Researcher: The target is the DNA polymerase beta domain protein region from the TACK group.

Target sequence: MGELRRLAQELGAVVYLFGSYARGDFVLDSDVDIVVVSKRFEGVGYLDRVAAVRALLPPDIGFDVIALTPGEFEERLGSSFYKEISKYWIKIEP

Starting minibinder: HPLTEEEIRRIRRAIARLKRMARQLLAAIIYLIRKLIRLLQQGGKSEETREQIRQTIRQIAALTIRFFRLLIRIAELQQQLAQ

Structure prediction before any mutation:
Amino acid sequence: MGELRRLAQELGAVVYLFGSYARGDFVLDSDVDIVVVSKRFEGVGYLDRVAAVRALLPPDIGFDVIALTPGEFEERLGSSFYKEISKYWIKIEP
Amino acid sequence: HPLTEEEIRRIRRAIARLKRMARQLLAAIIYLIRKLIRLLQQGGKSEETREQIRQTIRQIAALTIRFFRLLIRIAELQQQLAQ
């Protein structure tokens, strides 16, 4: 949690934690699933966004990163995937 | 003892997830190498810049170790599918 708050502060981002860590059914080796939403990703290619996020996270923990602009995030909220994870995700603000 | 269809599907999904995460690690390593080159071009004039250089090298090393651990795990799972 502290590392995700630091990430949010560094990127001016909102971080949504989902998957097993958000549901509380993770095991020791579970990967951390996150959506990172930031205006700073505007005009930045997707892999470059993910690279910047991953570089700010601890190297010894597994992460699966989705990196979106606010507009992209709003567009995806209607999808079945985001409707499902929004029921339980944990929102982390700067 | 042969793998069930469900076990094969689970292993394939695990491989796909590990490959995605490895690609993210590789992208982060390349990003940090670019950062390191920029820091070296500024020169090591200030202690602050020298500390940033040291920290970036540590990050690259740590991510590289994790990247290769993921590649080894992928190979292990691929071997399970091949038996």

Modeller: All structures and outcomes here are computed, not measured.

Researcher: The first variant has lysine in place of Met21 and phenylalanine in place of Arg23, on the binder's first helix. Met21 rests against target Asp31, Gly62 and Phe63, while Arg23 grazes target Leu47. Is binding tighter or looser?

Modeller: Far looser, by prediction, with no reliable bound arrangement. A charge may fit poorly where methionine sits, but either mutation could be responsible.

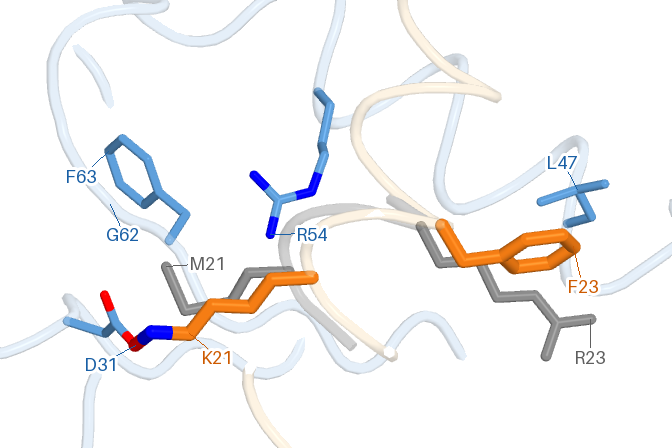
Lysine in place of Met21 and phenylalanine in place of Arg23, old side chains gray and new orange, with target Asp31, Leu47, Gly62 and Phe63 in blue. In every panel, a dashed line is a polar contact in that particular model; the text goes by what most predictions agree on, which may be fewer bonds.

Researcher: Leu25, on the same helix, leans on target Arg54. With threonine in its place, would binding get stronger?

Modeller: Yes, it is predicted to, and this becomes the parent sequence. Threonine only brushes Arg54, so the contacts offer no clear explanation; perhaps a smaller, polar neighbour suits that charged side chain.

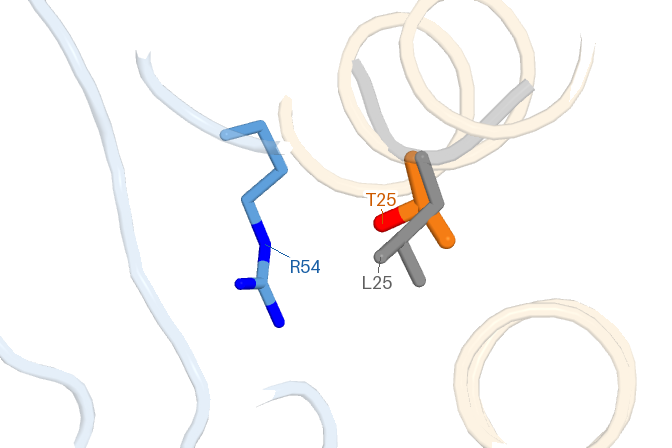
Threonine in place of Leu25, with target Arg54.

Researcher: Binder Leu32 touches target Ala55, and Gln59, on the binder's second helix, hydrogen-bonds to that alanine's backbone. Do glycine in place of Leu32 and arginine in place of Gln59 improve the fit?

Modeller: No, modelled binding worsens greatly. Arginine bonds to the backbone of target Ala55 and Leu57, but glycine makes no lasting contact. Binder Ala28 also loses target Ala55, and binder Tyr31 loses target Ala52. Glycine may both remove packing and loosen the helix.

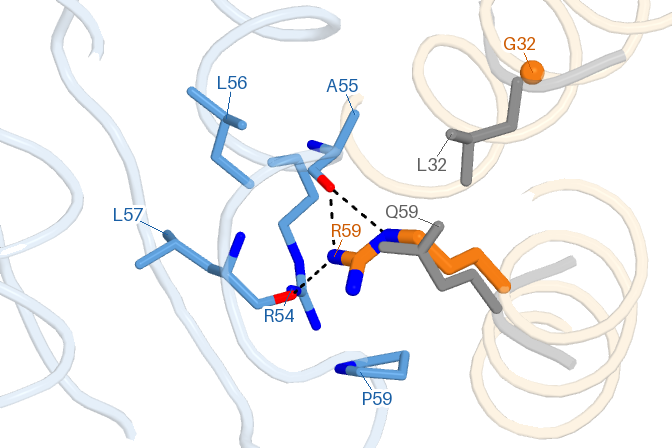
Glycine in place of Leu32 and arginine in place of Gln59, with target Ala55 and Leu57.

Researcher: Binder Tyr31 lies against Ala52 and Ala55 on a target helix. Is tryptophan in place of Tyr31 worth it?

Modeller: Not for binding; little change is expected, so tyrosine stays. Tryptophan also reaches target Ala51, but the smaller ring may already cover enough of this nonpolar patch.

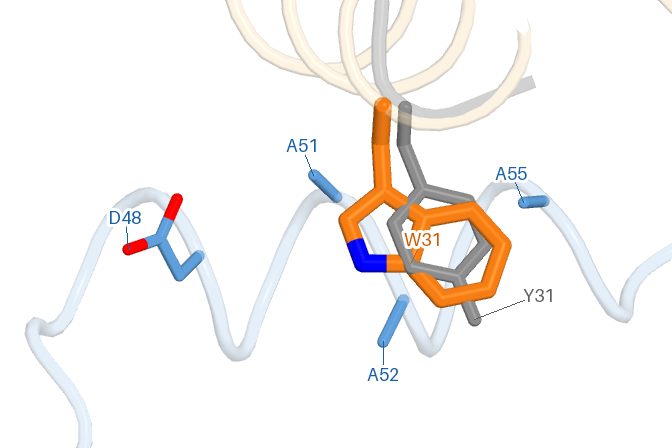
Tryptophan in place of Tyr31, with target Ala51, Ala52 and Ala55.

Researcher: Binder Arg20 forms a salt bridge with target Asp64, and binder Leu32 meets target Ala55. Would lysine in place of Arg20, with isoleucine in place of Leu32, improve on the parent sequence?

Modeller: No, a large step backward is predicted, with no convincing complex. Lysine's shorter reach or isoleucine's branching near the backbone could matter.

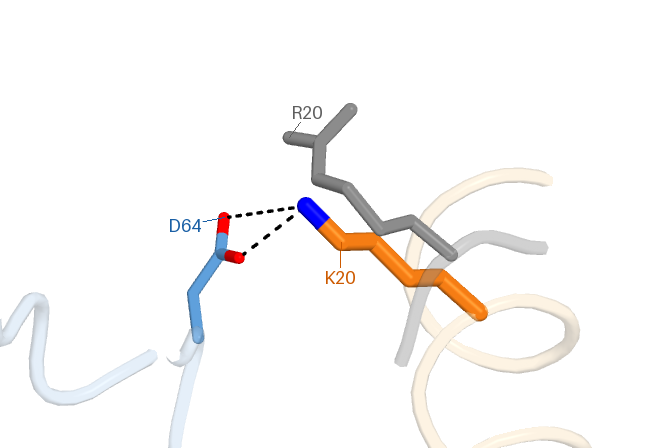
Lysine in place of Arg20, with target Asp64.

Researcher: Take arginine in place of Met21 and valine in place of Arg23. Met21 nestles among target Asp31, Gly62, Phe63 and Asp64; Arg23 has no stable partner. Tighter or looser?

Modeller: Much looser in the prediction, which finds no dependable placement. Losing methionine's packing is again a plausible cause, though valine is also a poor helix former.

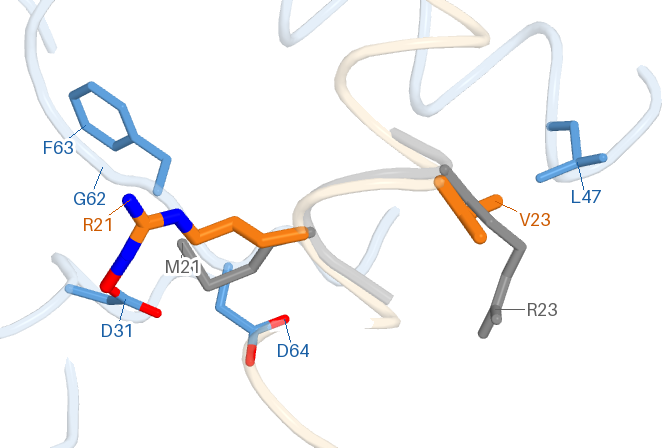
Arginine in place of Met21 and valine in place of Arg23, with target Asp31, Gly62, Phe63 and Asp64.

Researcher: Binder Ala28 sits against target Arg54 and Ala55. Second-helix Arg66 lies near that like-charged Arg54, touches target Ile61 and bonds to the backbone of target Pro59 and Asp60. Would tyrosine in place of both Ala28 and Arg66 strengthen binding?

Modeller: No, it is expected to weaken sharply, and no trustworthy pose emerges. A ring may simply be too big for alanine's space, although this variant cannot separate the mutations.

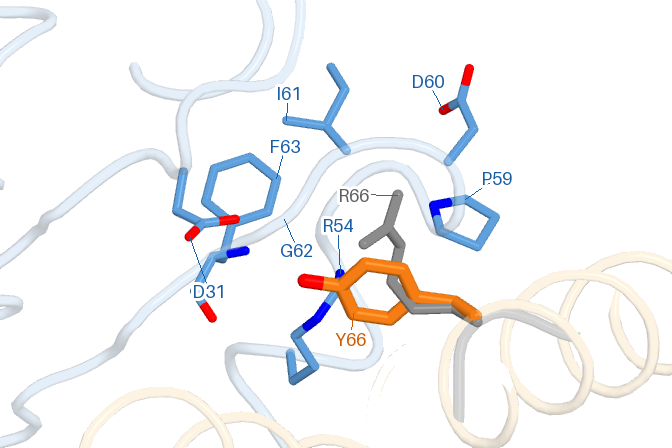
Tyrosine in place of Arg66, overlaid on the earlier design's pose, with target Arg54, Pro59, Asp60 and Ile61.

Researcher: First-helix Arg17 forms salt bridges with target Asp31, Asp33 and Asp64. Does lysine in place of Arg17 improve complementarity, together with glutamine in place of Arg66, the residue near target Arg54?

Modeller: Yes, computed binding improves, and both mutations join the parent sequence. Lysine keeps the Asp33 bridge and rests on Asp64, glutamine skims Arg54 and the adjacent target loop, and binder Arg73 gains a bridge to target Asp31. Relief of repulsion from Arg54 is a likely contributor, but neither mutation is isolated.

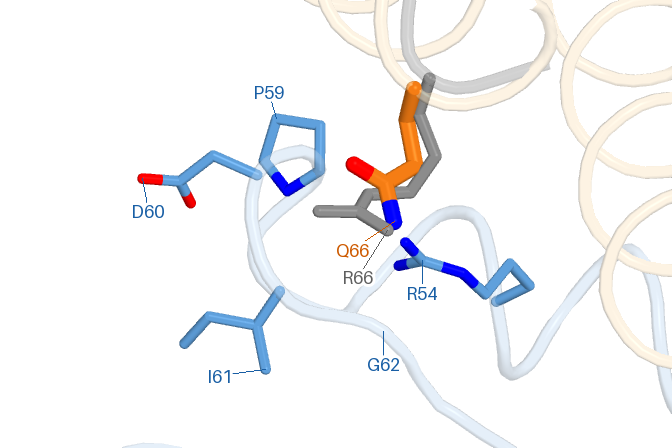
Glutamine in place of Arg66, with target Arg54 and Pro59 through Gly62.

Researcher: First-helix Gln24 contacts target Val50 and Val65 and hydrogen-bonds to the Val65 backbone. Is glutamate in place of Gln24 worthwhile?

Modeller: Probably not; predicted binding falls steeply, leaving no credible pose. Glutamate lacks the amide's hydrogen-bond donor and would put a negative charge near target Asp64, which may explain it.

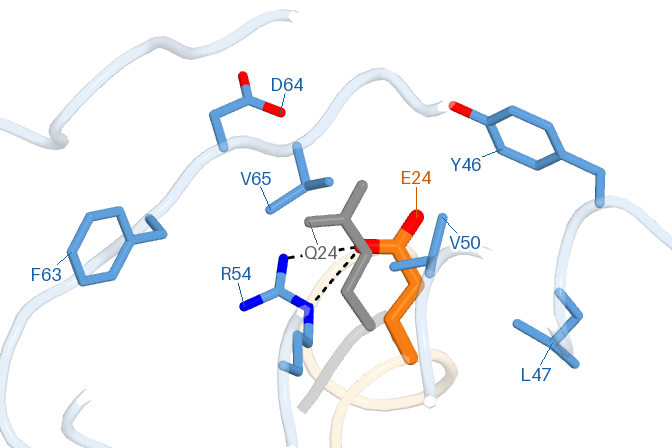
Glutamate in place of Gln24, with target Val50, Asp64 and Val65.

Researcher: Is lysine in place of Arg20, the partner of target Asp64, an improvement on its own?

Modeller: No, it is a predicted step backward. Lysine still forms the salt bridge and lies against Asp64, so the contacts do not explain the drop. Arginine's broader charged group may hold the carboxylate better.

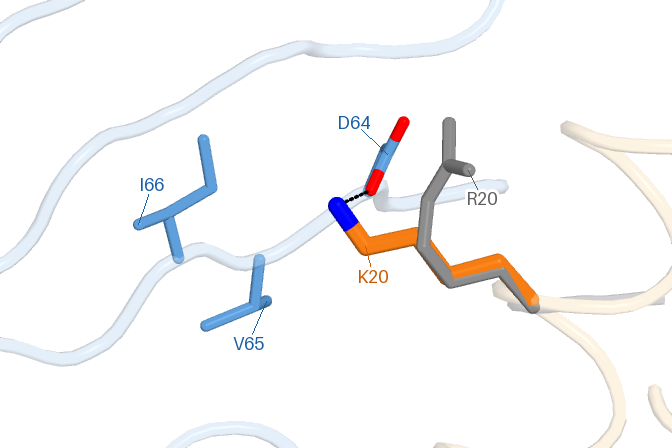
Lysine in place of Arg20, with target Asp64, Val65 and Ile66.

Researcher: Consider lysine in place of Met21, which covers target Asp31 and Gly62 through Asp64, and methionine in place of Gln24, which bonds to target Val65. Is that variant tighter or looser?

Modeller: Far looser, as modelled, with no settled binding mode. Methionine's side chain cannot replace that hydrogen bond, and lysine may be costly to bury.

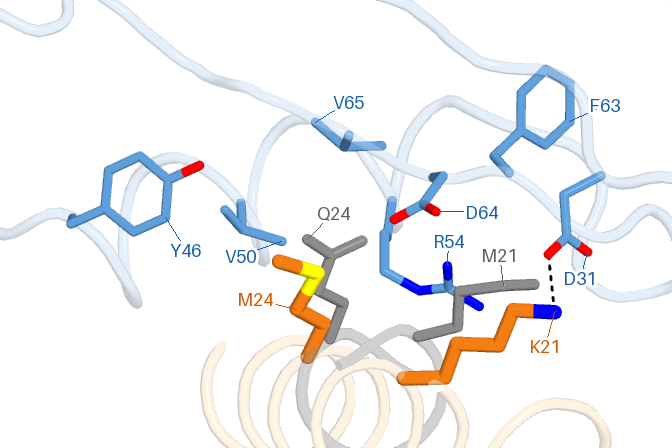
Lysine in place of Met21 and methionine in place of Gln24, with target Asp31, Val50, Phe63 and Val65.

Researcher: First-helix Ala14 has no regular target contact, and second-helix Leu63 touches target Pro59. With arginine in place of Ala14 and phenylalanine in place of Leu63, would binding get stronger?

Modeller: Yes, according to the prediction, and both enter the parent sequence. The ring spans target Arg54, Ala55 and Pro59. Binder Gln66 settles onto Pro59 too, while binder Arg73 loses its bridge. Arg14 makes no lasting contact, so broader packing by the ring is the likelier explanation, though unproven.

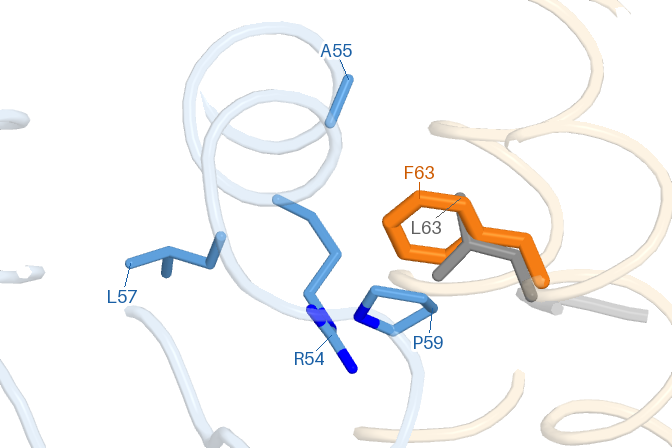
Phenylalanine in place of Leu63, with target Arg54, Ala55 and Pro59.

Researcher: Binder Tyr31 now covers target Ala51, Ala52 and Ala55. Does phenylalanine in its place improve the fit?

Modeller: No, computed binding is about unchanged, and tyrosine stays. Phenylalanine covers the same alanines, suggesting the hydroxyl adds little.

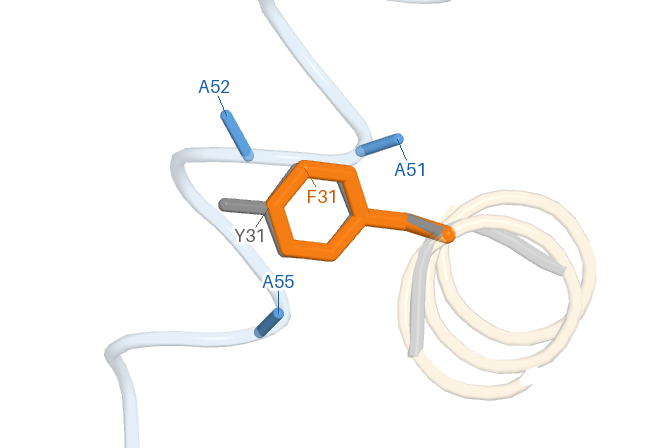
Phenylalanine in place of Tyr31, with target Ala51, Ala52 and Ala55.

Researcher: Binder Lys17 bridges to target Asp33 and, like binder Met21, touches target Asp31 and Asp64. Are arginine in place of Lys17 and arginine in place of Met21 worth it?

Modeller: Probably not; a large loss is predicted. Arg17 merely touches Asp31. Arg21 forms a salt bridge with Asp31 and meets target Gly62, but gives up methionine's contacts with target Phe63 and Asp64. The new charge pair apparently cannot repay what is lost.

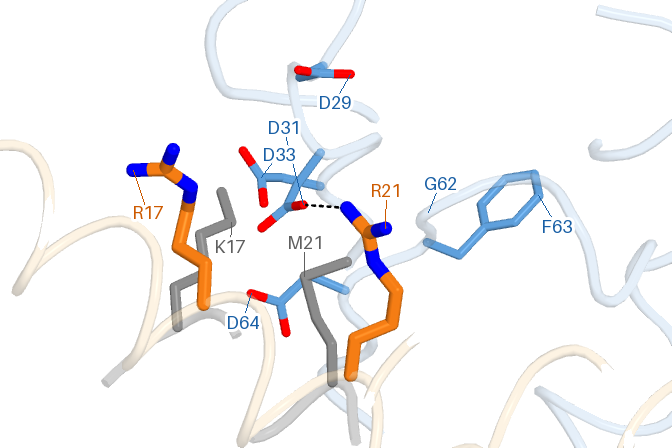
Arginine in place of both Lys17 and Met21, with target Asp31, Asp33, Phe63 and Asp64.

Researcher: Would arginine in place of Gln24, which sits against target Val50 and Val65, improve on the parent sequence?

Modeller: No, it is predicted to be far worse, without a reliable docking position. Arginine is probably too long and too charged for this spot beside the target strand.

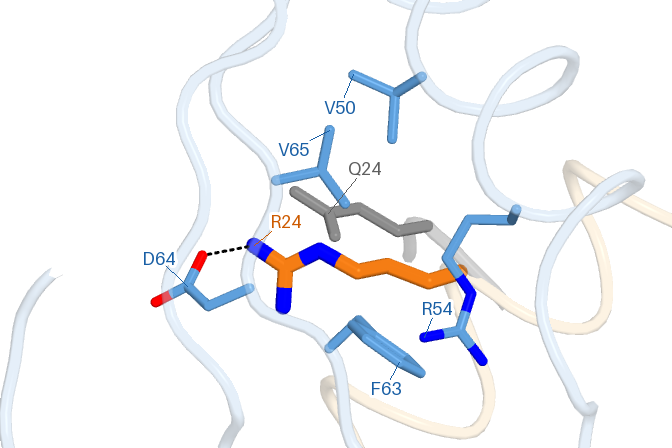
Arginine in place of Gln24, with target Val50, Arg54 and Val65.

Researcher: Binder Gln66 rests on target Pro59. Is the variant with tyrosine in place of Gln66 tighter or looser?

Modeller: Neither; expected affinity roughly matches the parent sequence, which keeps glutamine. Tyrosine touches target Pro59 and Asp60. Its acceptance here points toward position 28 as the trouble in the earlier double-tyrosine variant.

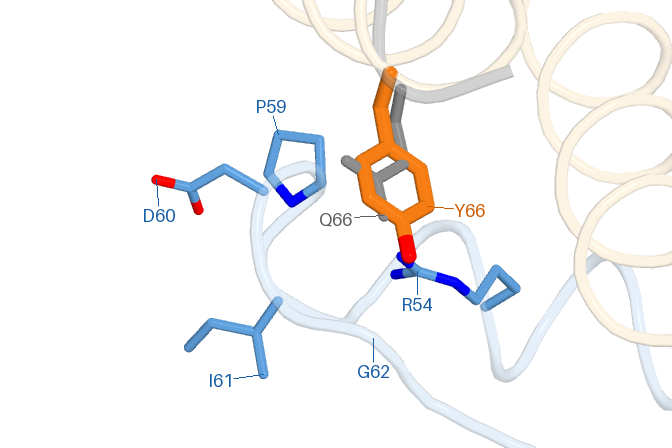
Tyrosine in place of Gln66, with target Pro59 and Asp60.

Researcher: Given that binder Gln24 touches target Val50 and Val65, would phenylalanine in its place strengthen binding?

Modeller: No, modelled binding weakens greatly. The ring touches both valines but loses the hydrogen bond to Val65. Binder Lys17 gains a bridge to target Asp31, while binder Tyr31 slips off target Ala51. Nonpolar contact seems no substitute for the backbone bond.

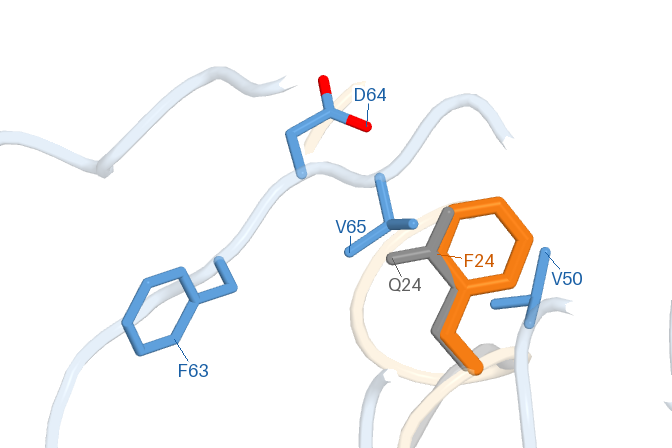
Phenylalanine in place of Gln24, with target Val50 and Val65.

Researcher: The binder's Phe63 lies across target Arg54, Ala55 and Pro59. Does arginine in its place improve complementarity?

Modeller: No, predicted binding is much worse. Arginine retains Pro59 and bonds to the backbone of target Arg54, Ala55 and Leu57. Binder Lys17 and Gln24 gain interactions with target Asp31 and Arg54, respectively, but binder Ala27 and Ala28 lose target Leu47 and Ala55. Nonpolar packing appears to matter more here than added polar bonds.

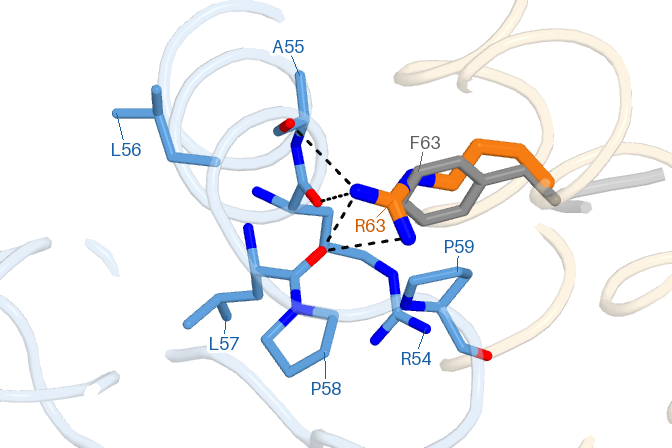
Arginine in place of binder Phe63, with target Arg54, Ala55, Leu57 and Pro59.

Researcher: Binder Ala28 meets target Arg54 and Ala55, and binder Gln66 meets target Pro59. Is leucine in place of Ala28, with phenylalanine in place of Gln66, worth having?

Modeller: Probably not; binding is expected to drop heavily. Leucine touches target Ala51 and Arg54, and phenylalanine target Gly62. Binder Lys17 gains a bridge to target Asp31, but binder Gln24, Ala27 and Tyr31 lose their packing against target Val65, Ala51 and Ala52, respectively. Bulk at position 28 may wedge the helices apart.

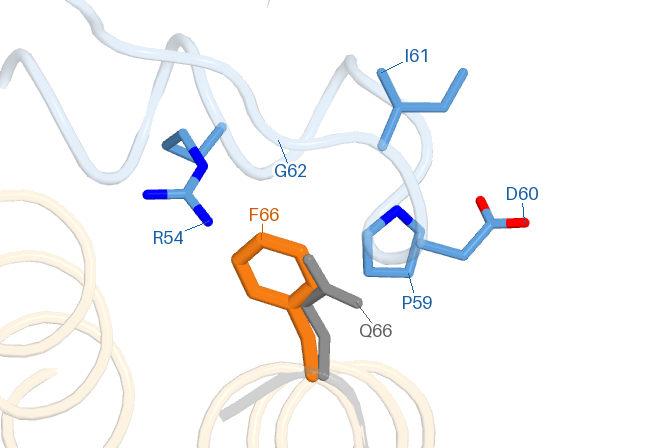
Phenylalanine in place of Gln66, with target Pro59 and Gly62.

Researcher: Which variant ranks best overall?

Modeller: The one with arginine in place of Ala14, lysine in place of Arg17, threonine in place of Leu25, phenylalanine in place of Leu63 and glutamine in place of Arg66. It is predicted to bind far better than the start, with a confidently modelled interface.

Its sequence: HPLTEEEIRRIRRRIAKLKRMARQTLAAIIYLIRKLIRLLQQGGKSEETREQIRQTIRQIAAFTIQFFRLLIRIAELQQQLAQ

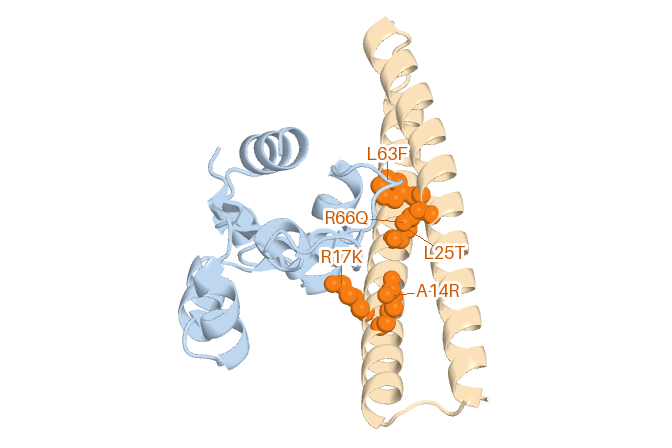
The whole final complex, target pale blue and binder pale orange, with side chains that differ from the start as orange spheres.

Researcher: What does this target want from a binder?

Modeller: On the binder's first helix, the predictions favor positive charges facing the target's aspartates, with lysine serving at 17 and arginine preferred at 20. They favor Gln24 for its bond to the target's Val65 backbone, and Met21 for packing, though methionine is only ever replaced alongside another mutation. Against the target's alanine-rich helix, they favor a small residue at 28, an aromatic ring at 31 and probably leucine at 32.

Around target Arg54 and Pro59, the favored binder has threonine at 25, phenylalanine at 63 and a neutral residue at 66, the latter two inferred mainly from paired mutations. The predictions argue against replacing Gln24 or putting arginine at 63, and, less directly, against positive charge at 21, bulk at 28 and glycine at 32.